# Fitting a helical minibinder to a putative pre-16S rRNA nuclease

A tryptophan marks one side of the binding site on this target, a putative pre-16S rRNA nuclease from the Terrabacteria group. From there the site runs across strands and a loop to a helical surface with both hydrophobic and charged side chains. Every structure and binding outcome here came from computation, not experiment.

Target sequence: MRVLALDIGEVRIGVAVSDPTGRVASPVCVLPANEVLGCAAPFRRVLSDWEPELLVCGLPRTLVGQEGPQAARIRAQAEQVAATCGLPLEFVDERLSSAEAKRILRRQGLTERSMRGKVDMVAASLFLQSWLDARHV

Starting binder: MSREELLENLEIFKRMIMGGASRRRLYEKQLVVVALFMDVDDDDDEEFRKSTIKTLYRAFEKIATSKADSPEMEKPRKELDELIEKLRQ

Predicted starting complex, target first:
């Protein structure tokens, strides 16, 4: 099953995809949030190129397990996208994926300028990979 | 520029595979390779870009599910070699 992951931000949305057997996540792109939420042509091309069967969205969790205003907004936006695309939706805890994405890219020599525009898709790939790993028997 | 960085990281990735690097270390390098590839778009060849990304992702899948010395690794190694050769041209 091919899975598409979204790291929903206010300005940009990171996109990652799994292989068809759901084993390995890879970054795909970063799109303006309004193009994803509005299902504009660039996002529709992602859907046609990859033909996912499930959306997975990162959801920041508070330390006490409650959803704050940011998580509530992300949940509503993810549900809107899933309904528009006609895809089932699952959520995954993504509290630290952006920090981990930055650390990985920085360790490998990318400057802060070079990392700009890439962190969100790498964060999406990281939490998608965690979601895939948790589903292995 | 970005092409040179991509080439360097692909060569490192190959050596990490041959050296038996952990799956976590290989996955982190895969993320870097994809990120750098996004900067090397376009010699205005969208078909090359789509084909290359497809080749990379297929290789990543095989690497994640195979041992470094298994016969299944021959194809992804060969595909990586061919990609590096194309990028040097």

The 89-residue binder met the target with its second and third helices. Each step mutated the running best and was compared with it.

## The loop around the target's Val24

The first step changed glutamate 61 to tyrosine and alanine 64 to lysine, both in helix 3, and predicted binding was stronger. Glu61 had sat close to the like-charged Asp19 of the target, whereas Tyr61 rested against the target's Arg23 and Val24. Lys64 traded alanine's contact with Val24 for a hydrogen bond to the Arg23 backbone and a salt bridge with the target's Asp133. Less repulsion and a new charge pair could both have helped, but neither mutation was tested alone. This became the running best.

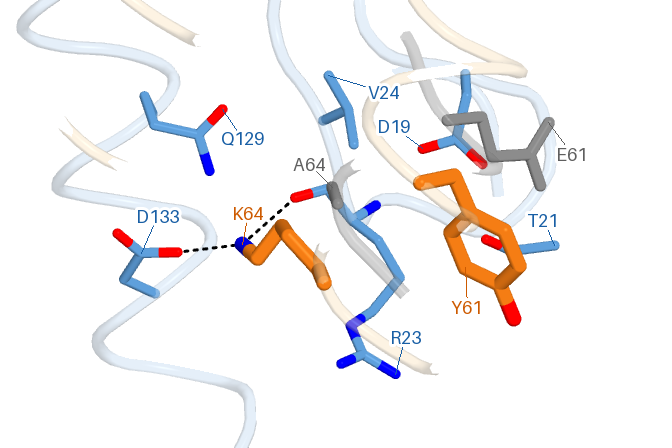
Glutamate 61 to tyrosine and alanine 64 to lysine, with old side chains in gray, new ones in orange, and target residues including Asp19, Arg23, Val24 and Asp133 in blue. Throughout, dashed lines are the polar contacts of just the one model drawn; a bond that most other predictions lack is treated as absent in the text.

## The strands and their neighbouring helices

Changing tyrosine 27 to phenylalanine in helix 2 left predicted binding essentially unchanged. Tyr27 had hydrogen-bonded to the target's Ser125 and Ala25. Phenylalanine lost those bonds but kept contact with Gln129 and added Leu126, so the ring may have mattered more than the hydroxyl. Tyr27 stayed.

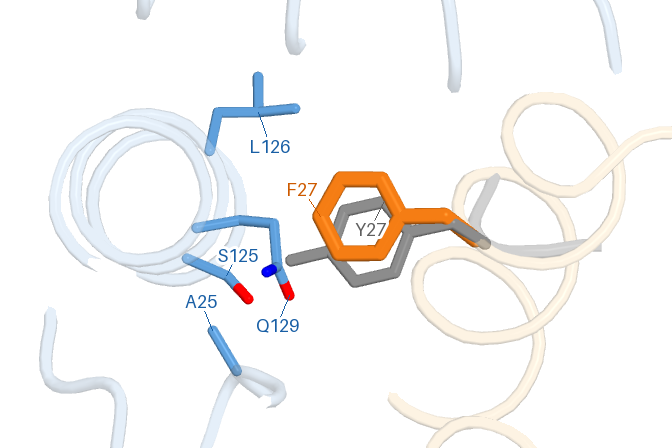
Tyrosine 27 to phenylalanine, with the target's Ala25, Ser125, Leu126 and Gln129.

With tyrosine 57 to phenylalanine, in helix 3, predicted affinity fell. Tyr57 had hydrogen-bonded to the target's Arg2 and lain against Asp19, Pro20, Val24 and Trp50. Phenylalanine kept the last two but shifted toward strand residues such as Ser18 and Ser26, while the binder's Tyr61 lost its loop contacts. The hydroxyl may have helped position the ring, and the mutation was dropped.

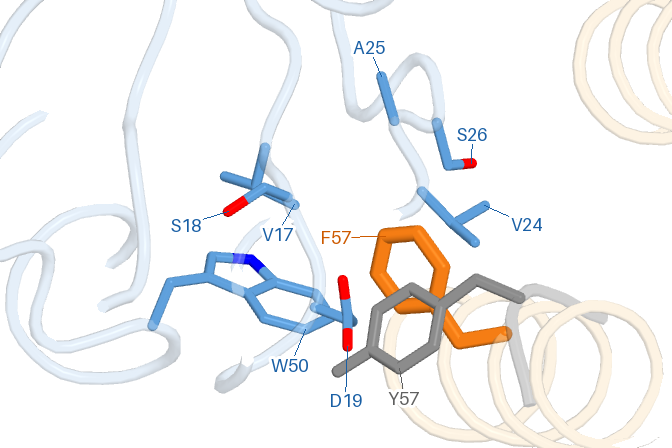
Tyrosine 57 to phenylalanine, with the target's Ser18, Asp19, Val24, Ser26 and Trp50.

The next step combined glutamine 30 to phenylalanine in helix 2 with arginine 49 to isoleucine in helix 3, and the modelled interaction got weaker. Gln30 and Arg49 had hydrogen-bonded to the target's backbone at Ala25 and Val28, respectively. Phe30 leaned on Ser26, Ile49 found no lasting partner, and the binder's Lys50 and Lys54 lost contact with Trp50. Exposed strand backbone suits polar partners, which probably explained the loss. Neither mutation was kept.

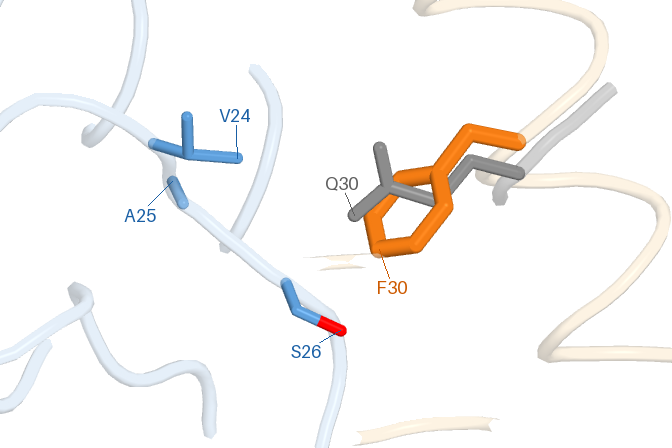
Glutamine 30 to phenylalanine, with the target's Val24, Ala25 and Ser26.

Predicted binding was much weaker after glutamine 30 to asparagine with arginine 49 to valine. The shorter Asn30 only grazed the target's Ser26, and Val49 made no consistent contact. The same two backbone hydrogen bonds were gone, suggesting that reach mattered along with polarity, although the two positions could not be judged separately. This pair was also discarded.

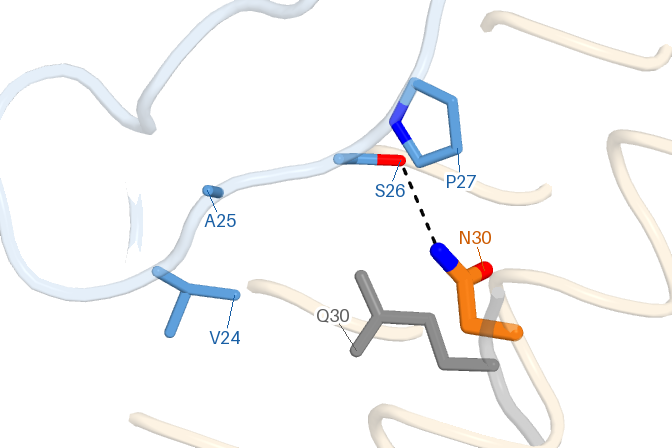
Glutamine 30 to asparagine, with the target's Ala25, Ser26 and Pro27.

Tyrosine 57 to asparagine reduced predicted binding. Of tyrosine's partners on the target, the small amide retained only Val24, and the binder's Gln30 lost its bond to Ala25. Asparagine seemed too short to span the gap between the loop and Trp50, so tyrosine remained.

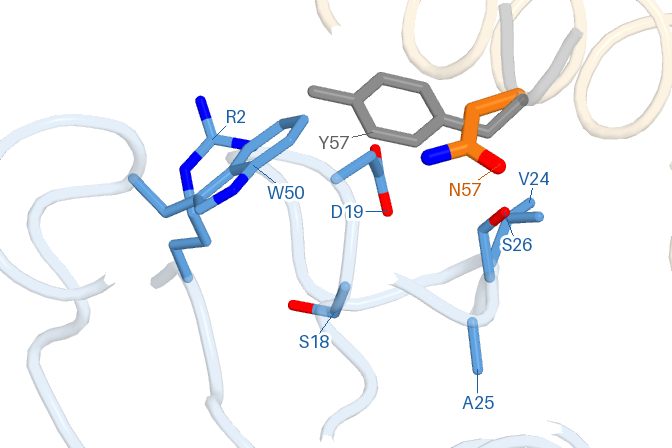
Tyrosine 57 to asparagine, with the target's Arg2, Asp19, Val24 and Trp50.

When a step changed leucine 31 to serine in helix 2, predicted affinity fell sharply. Leu31 had nestled among the target's Pro27, Val122 and Leu126. With serine the binder could not be placed reliably, so its new contacts were unknown. A small polar side chain probably left this hydrophobic patch uncovered, and leucine was retained.

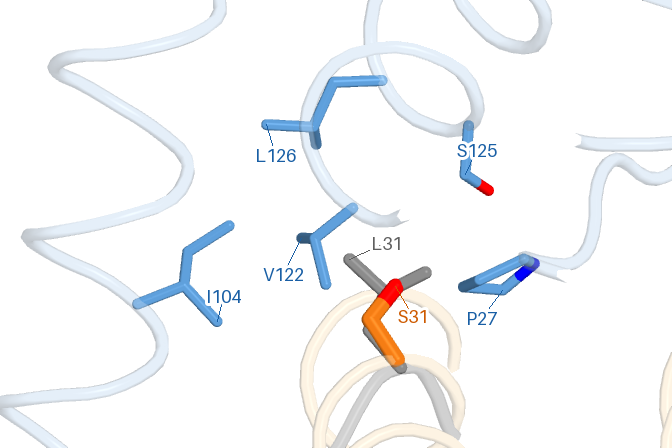
Leucine 31 to serine, with the target's Pro27, Ile104, Val122 and Leu126.

Tyrosine 57 to arginine made the modelled interaction far weaker. Arginine still reached the target's Trp50 and hydrogen-bonded to Ser26 and the Pro27 backbone, but it gave up Arg2 and the loop. The binder's Gln30 and Arg49 also lost their backbone bonds. The new hydrogen bonds apparently could not repay those losses, and the mutation was set aside.

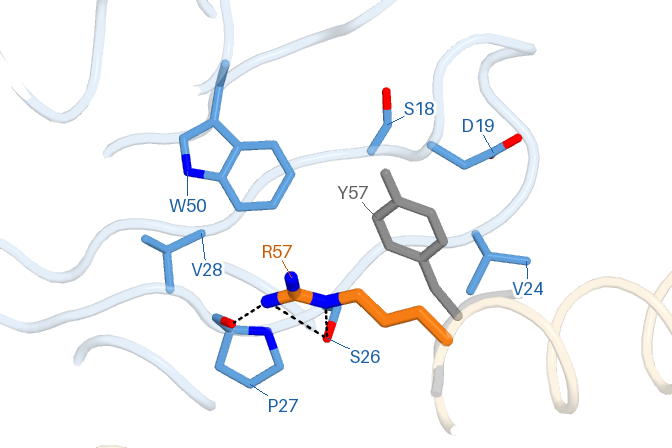
Tyrosine 57 to arginine, with the target's Asp19, Ser26, Pro27 and Trp50.

Predicted binding was also reduced by tyrosine 57 to histidine. The smaller ring touched the target's Val17, Ser18 and Asp19 and hydrogen-bonded to Ser26, but lost Arg2, Pro20, Val24 and Trp50. Tyrosine stayed, its large ring and polar tip seemingly a combination that none of the replacements supplied.

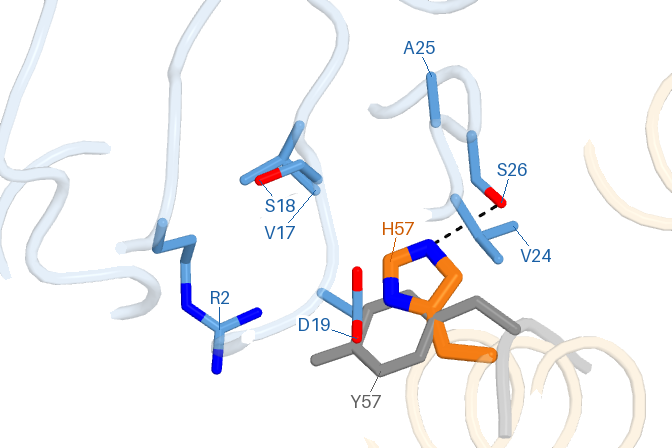
Tyrosine 57 to histidine, with the target's Arg2, Val17, Ser18, Asp19 and Ser26.

## Beside the target's Trp50

Lysine 50 to asparagine, in helix 3, made no appreciable difference to predicted binding. A hydrogen bond replaced the salt bridge with the target's Asp49, and contact with Trp50 persisted. A positive charge therefore seemed dispensable here, though the running best kept lysine.

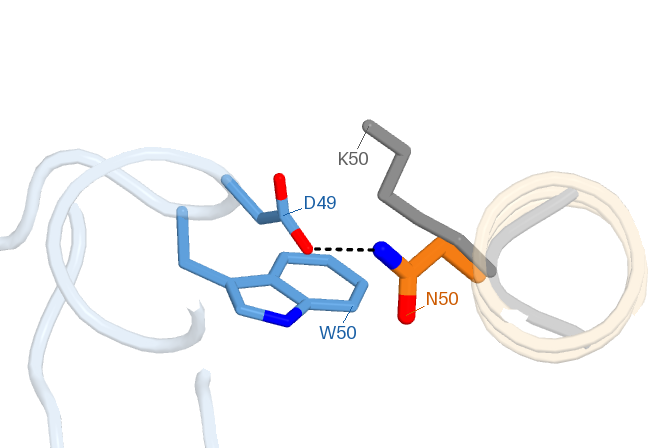
Lysine 50 to asparagine, with the target's Asp49 and Trp50.

## The face bearing the target's Glu100 and Lys118

Arginine 24 to alanine and alanine 35 to glutamate, made together in helix 2, greatly reduced predicted binding. Arg24 had formed a salt bridge with the target's Glu100, and Ala35 had sat against Lys118. No trustworthy binding arrangement emerged for the variant. The lost charge pair, a glutamate crowded into alanine's space, or both could have been responsible. Neither was carried forward.

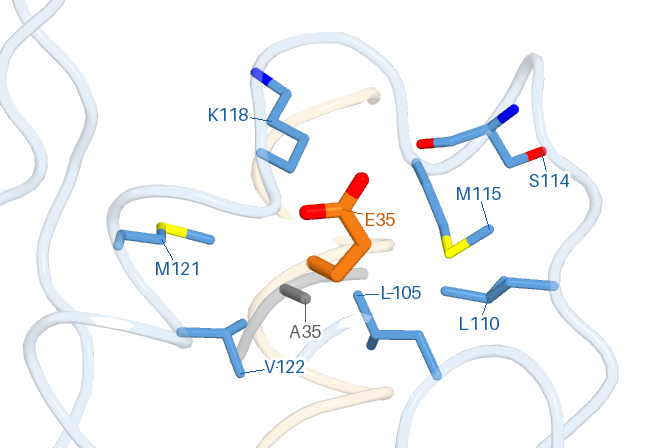
Alanine 35 to glutamate, with the target's Leu105, Lys118, Met121 and Val122.

For alanine 35 to arginine with arginine 49 to methionine, predicted affinity fell steeply, and the binder's placement was again uncertain. Methionine could not offer Arg49's hydrogen bond to the target's Val28, and arginine brought bulk and like charge toward Lys118. Both charges had now fared badly at position 35, hinting at limited room, but each had come with another mutation. The running best was unaltered.

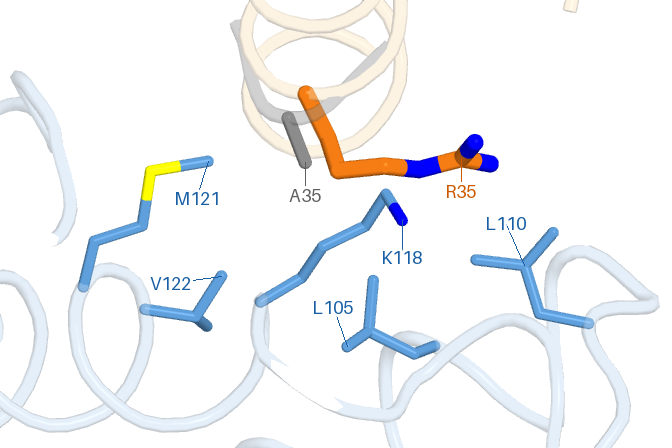
Alanine 35 to arginine, with the target's Leu105, Leu110, Lys118 and Val122.

## Back at the Val24 loop

Phenylalanine 60 to leucine, in helix 3, improved predicted binding. Both side chains touched the target's Val24. Elsewhere, the binder's Gln30 gained contact with Ser26, while Tyr27 lost its bond to Ala25 and Tyr61 its contact with Val24. These shifts did not clearly explain the gain. Leu60 joined the running best.

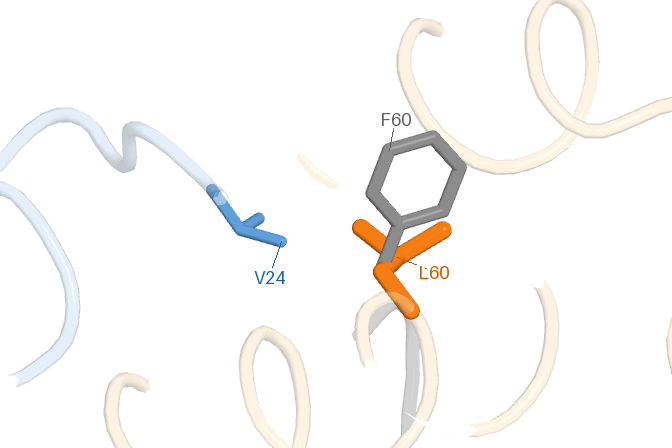
Phenylalanine 60 to leucine, with the target's Val24.

With the binder's arginine 23 to phenylalanine, in helix 2, the modelled interaction got stronger. Arginine had had no stable partner, whereas the ring settled against the target's Val24 and Gln129. The binder's Tyr27, Tyr61 and Lys64 also gained contacts. Covering more of the hydrophobic Val24 was a plausible cause, and Phe23 was carried forward.

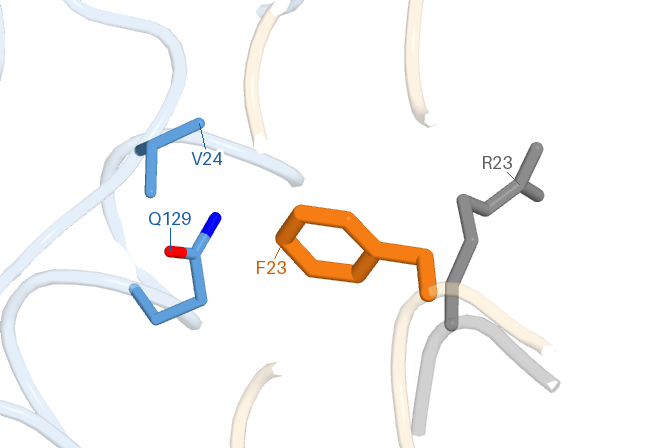
The binder's arginine 23 to phenylalanine, with the target's Val24 and Gln129.

## The rims at the target's Gln108 and Trp50

Predicted binding held about level after valine 32 to leucine in helix 2. Leucine kept valine's contact with the target's Gln108 and extended to Leu110, and the binder's Glu28 gained a backbone hydrogen bond to Gln108. The extra contacts brought no evident benefit, so Val32 remained.

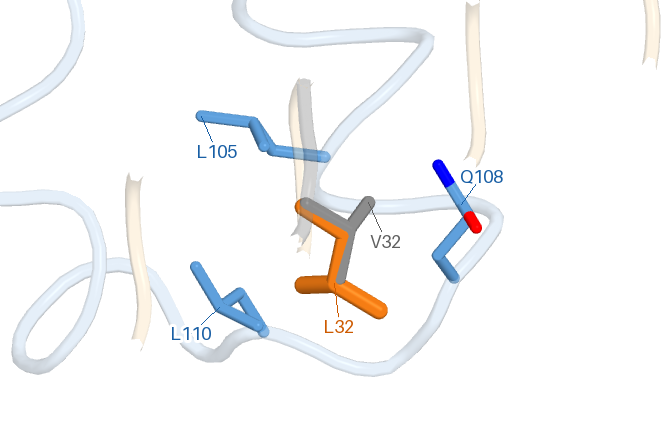
Valine 32 to leucine, with the target's Leu105, Gln108 and Leu110.

After isoleucine 53 to alanine in helix 3, predicted binding was weaker. Ile53 had pressed against the target's Trp50, while alanine only brushed it and Ser26. The indole ring probably needed a larger hydrophobic partner, and isoleucine was kept.

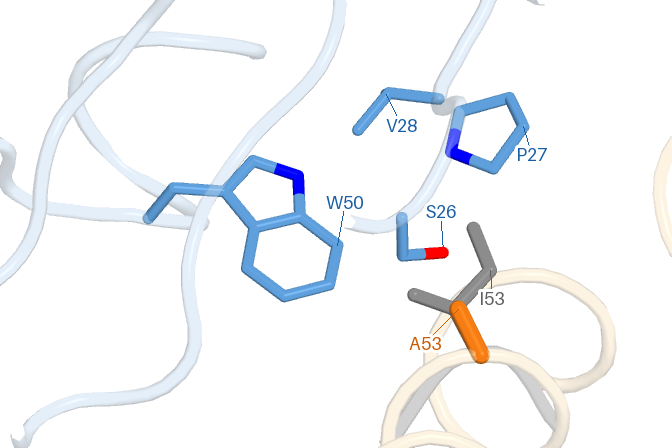
Isoleucine 53 to alanine, with the target's Ser26, Pro27, Val28 and Trp50.

## What this target wants from a binder

The best design carried Phe23, Leu60, Tyr61 and Lys64, all near the target's Val24 loop. Its predicted binding was much stronger than the starting binder's, and its interface was modelled with confidence.

Final binder: MSREELLENLEIFKRMIMGGASFRRLYEKQLVVVALFMDVDDDDDEEFRKSTIKTLYRALYKIKTSKADSPEMEKPRKELDELIEKLRQ

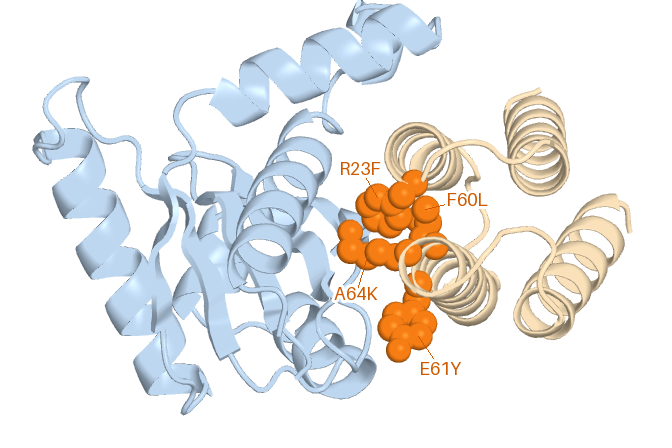
The final complex, with the target pale blue, the binder pale orange and the side chains that differ from the start as orange spheres.

The predictions favored hydrophobic side chains at binder position 31, against the target's Pro27, Val122 and Leu126, and at 53, against Trp50. They favored tyrosine at 57, between Trp50 and the loop, with phenylalanine at 23 and leucine at 60 around Val24. Tyr61 and Lys64 helped as a pair, removing an acid from beside the target's Asp19 and supplying a base for Asp133.

On evidence from paired mutations only, the predictions also favored long hydrogen-bond donors at binder positions 30 and 49 for the strand backbone, arginine at 24 for the target's Glu100, and a small residue at 35. Positions 27, 32 and 50 each tolerated the one substitution tried. The changes to avoid, by these predictions, were shrinking Leu31 or Ile53, replacing Tyr57, removing the two backbone donors and, more tentatively, putting a large charged side chain at 35.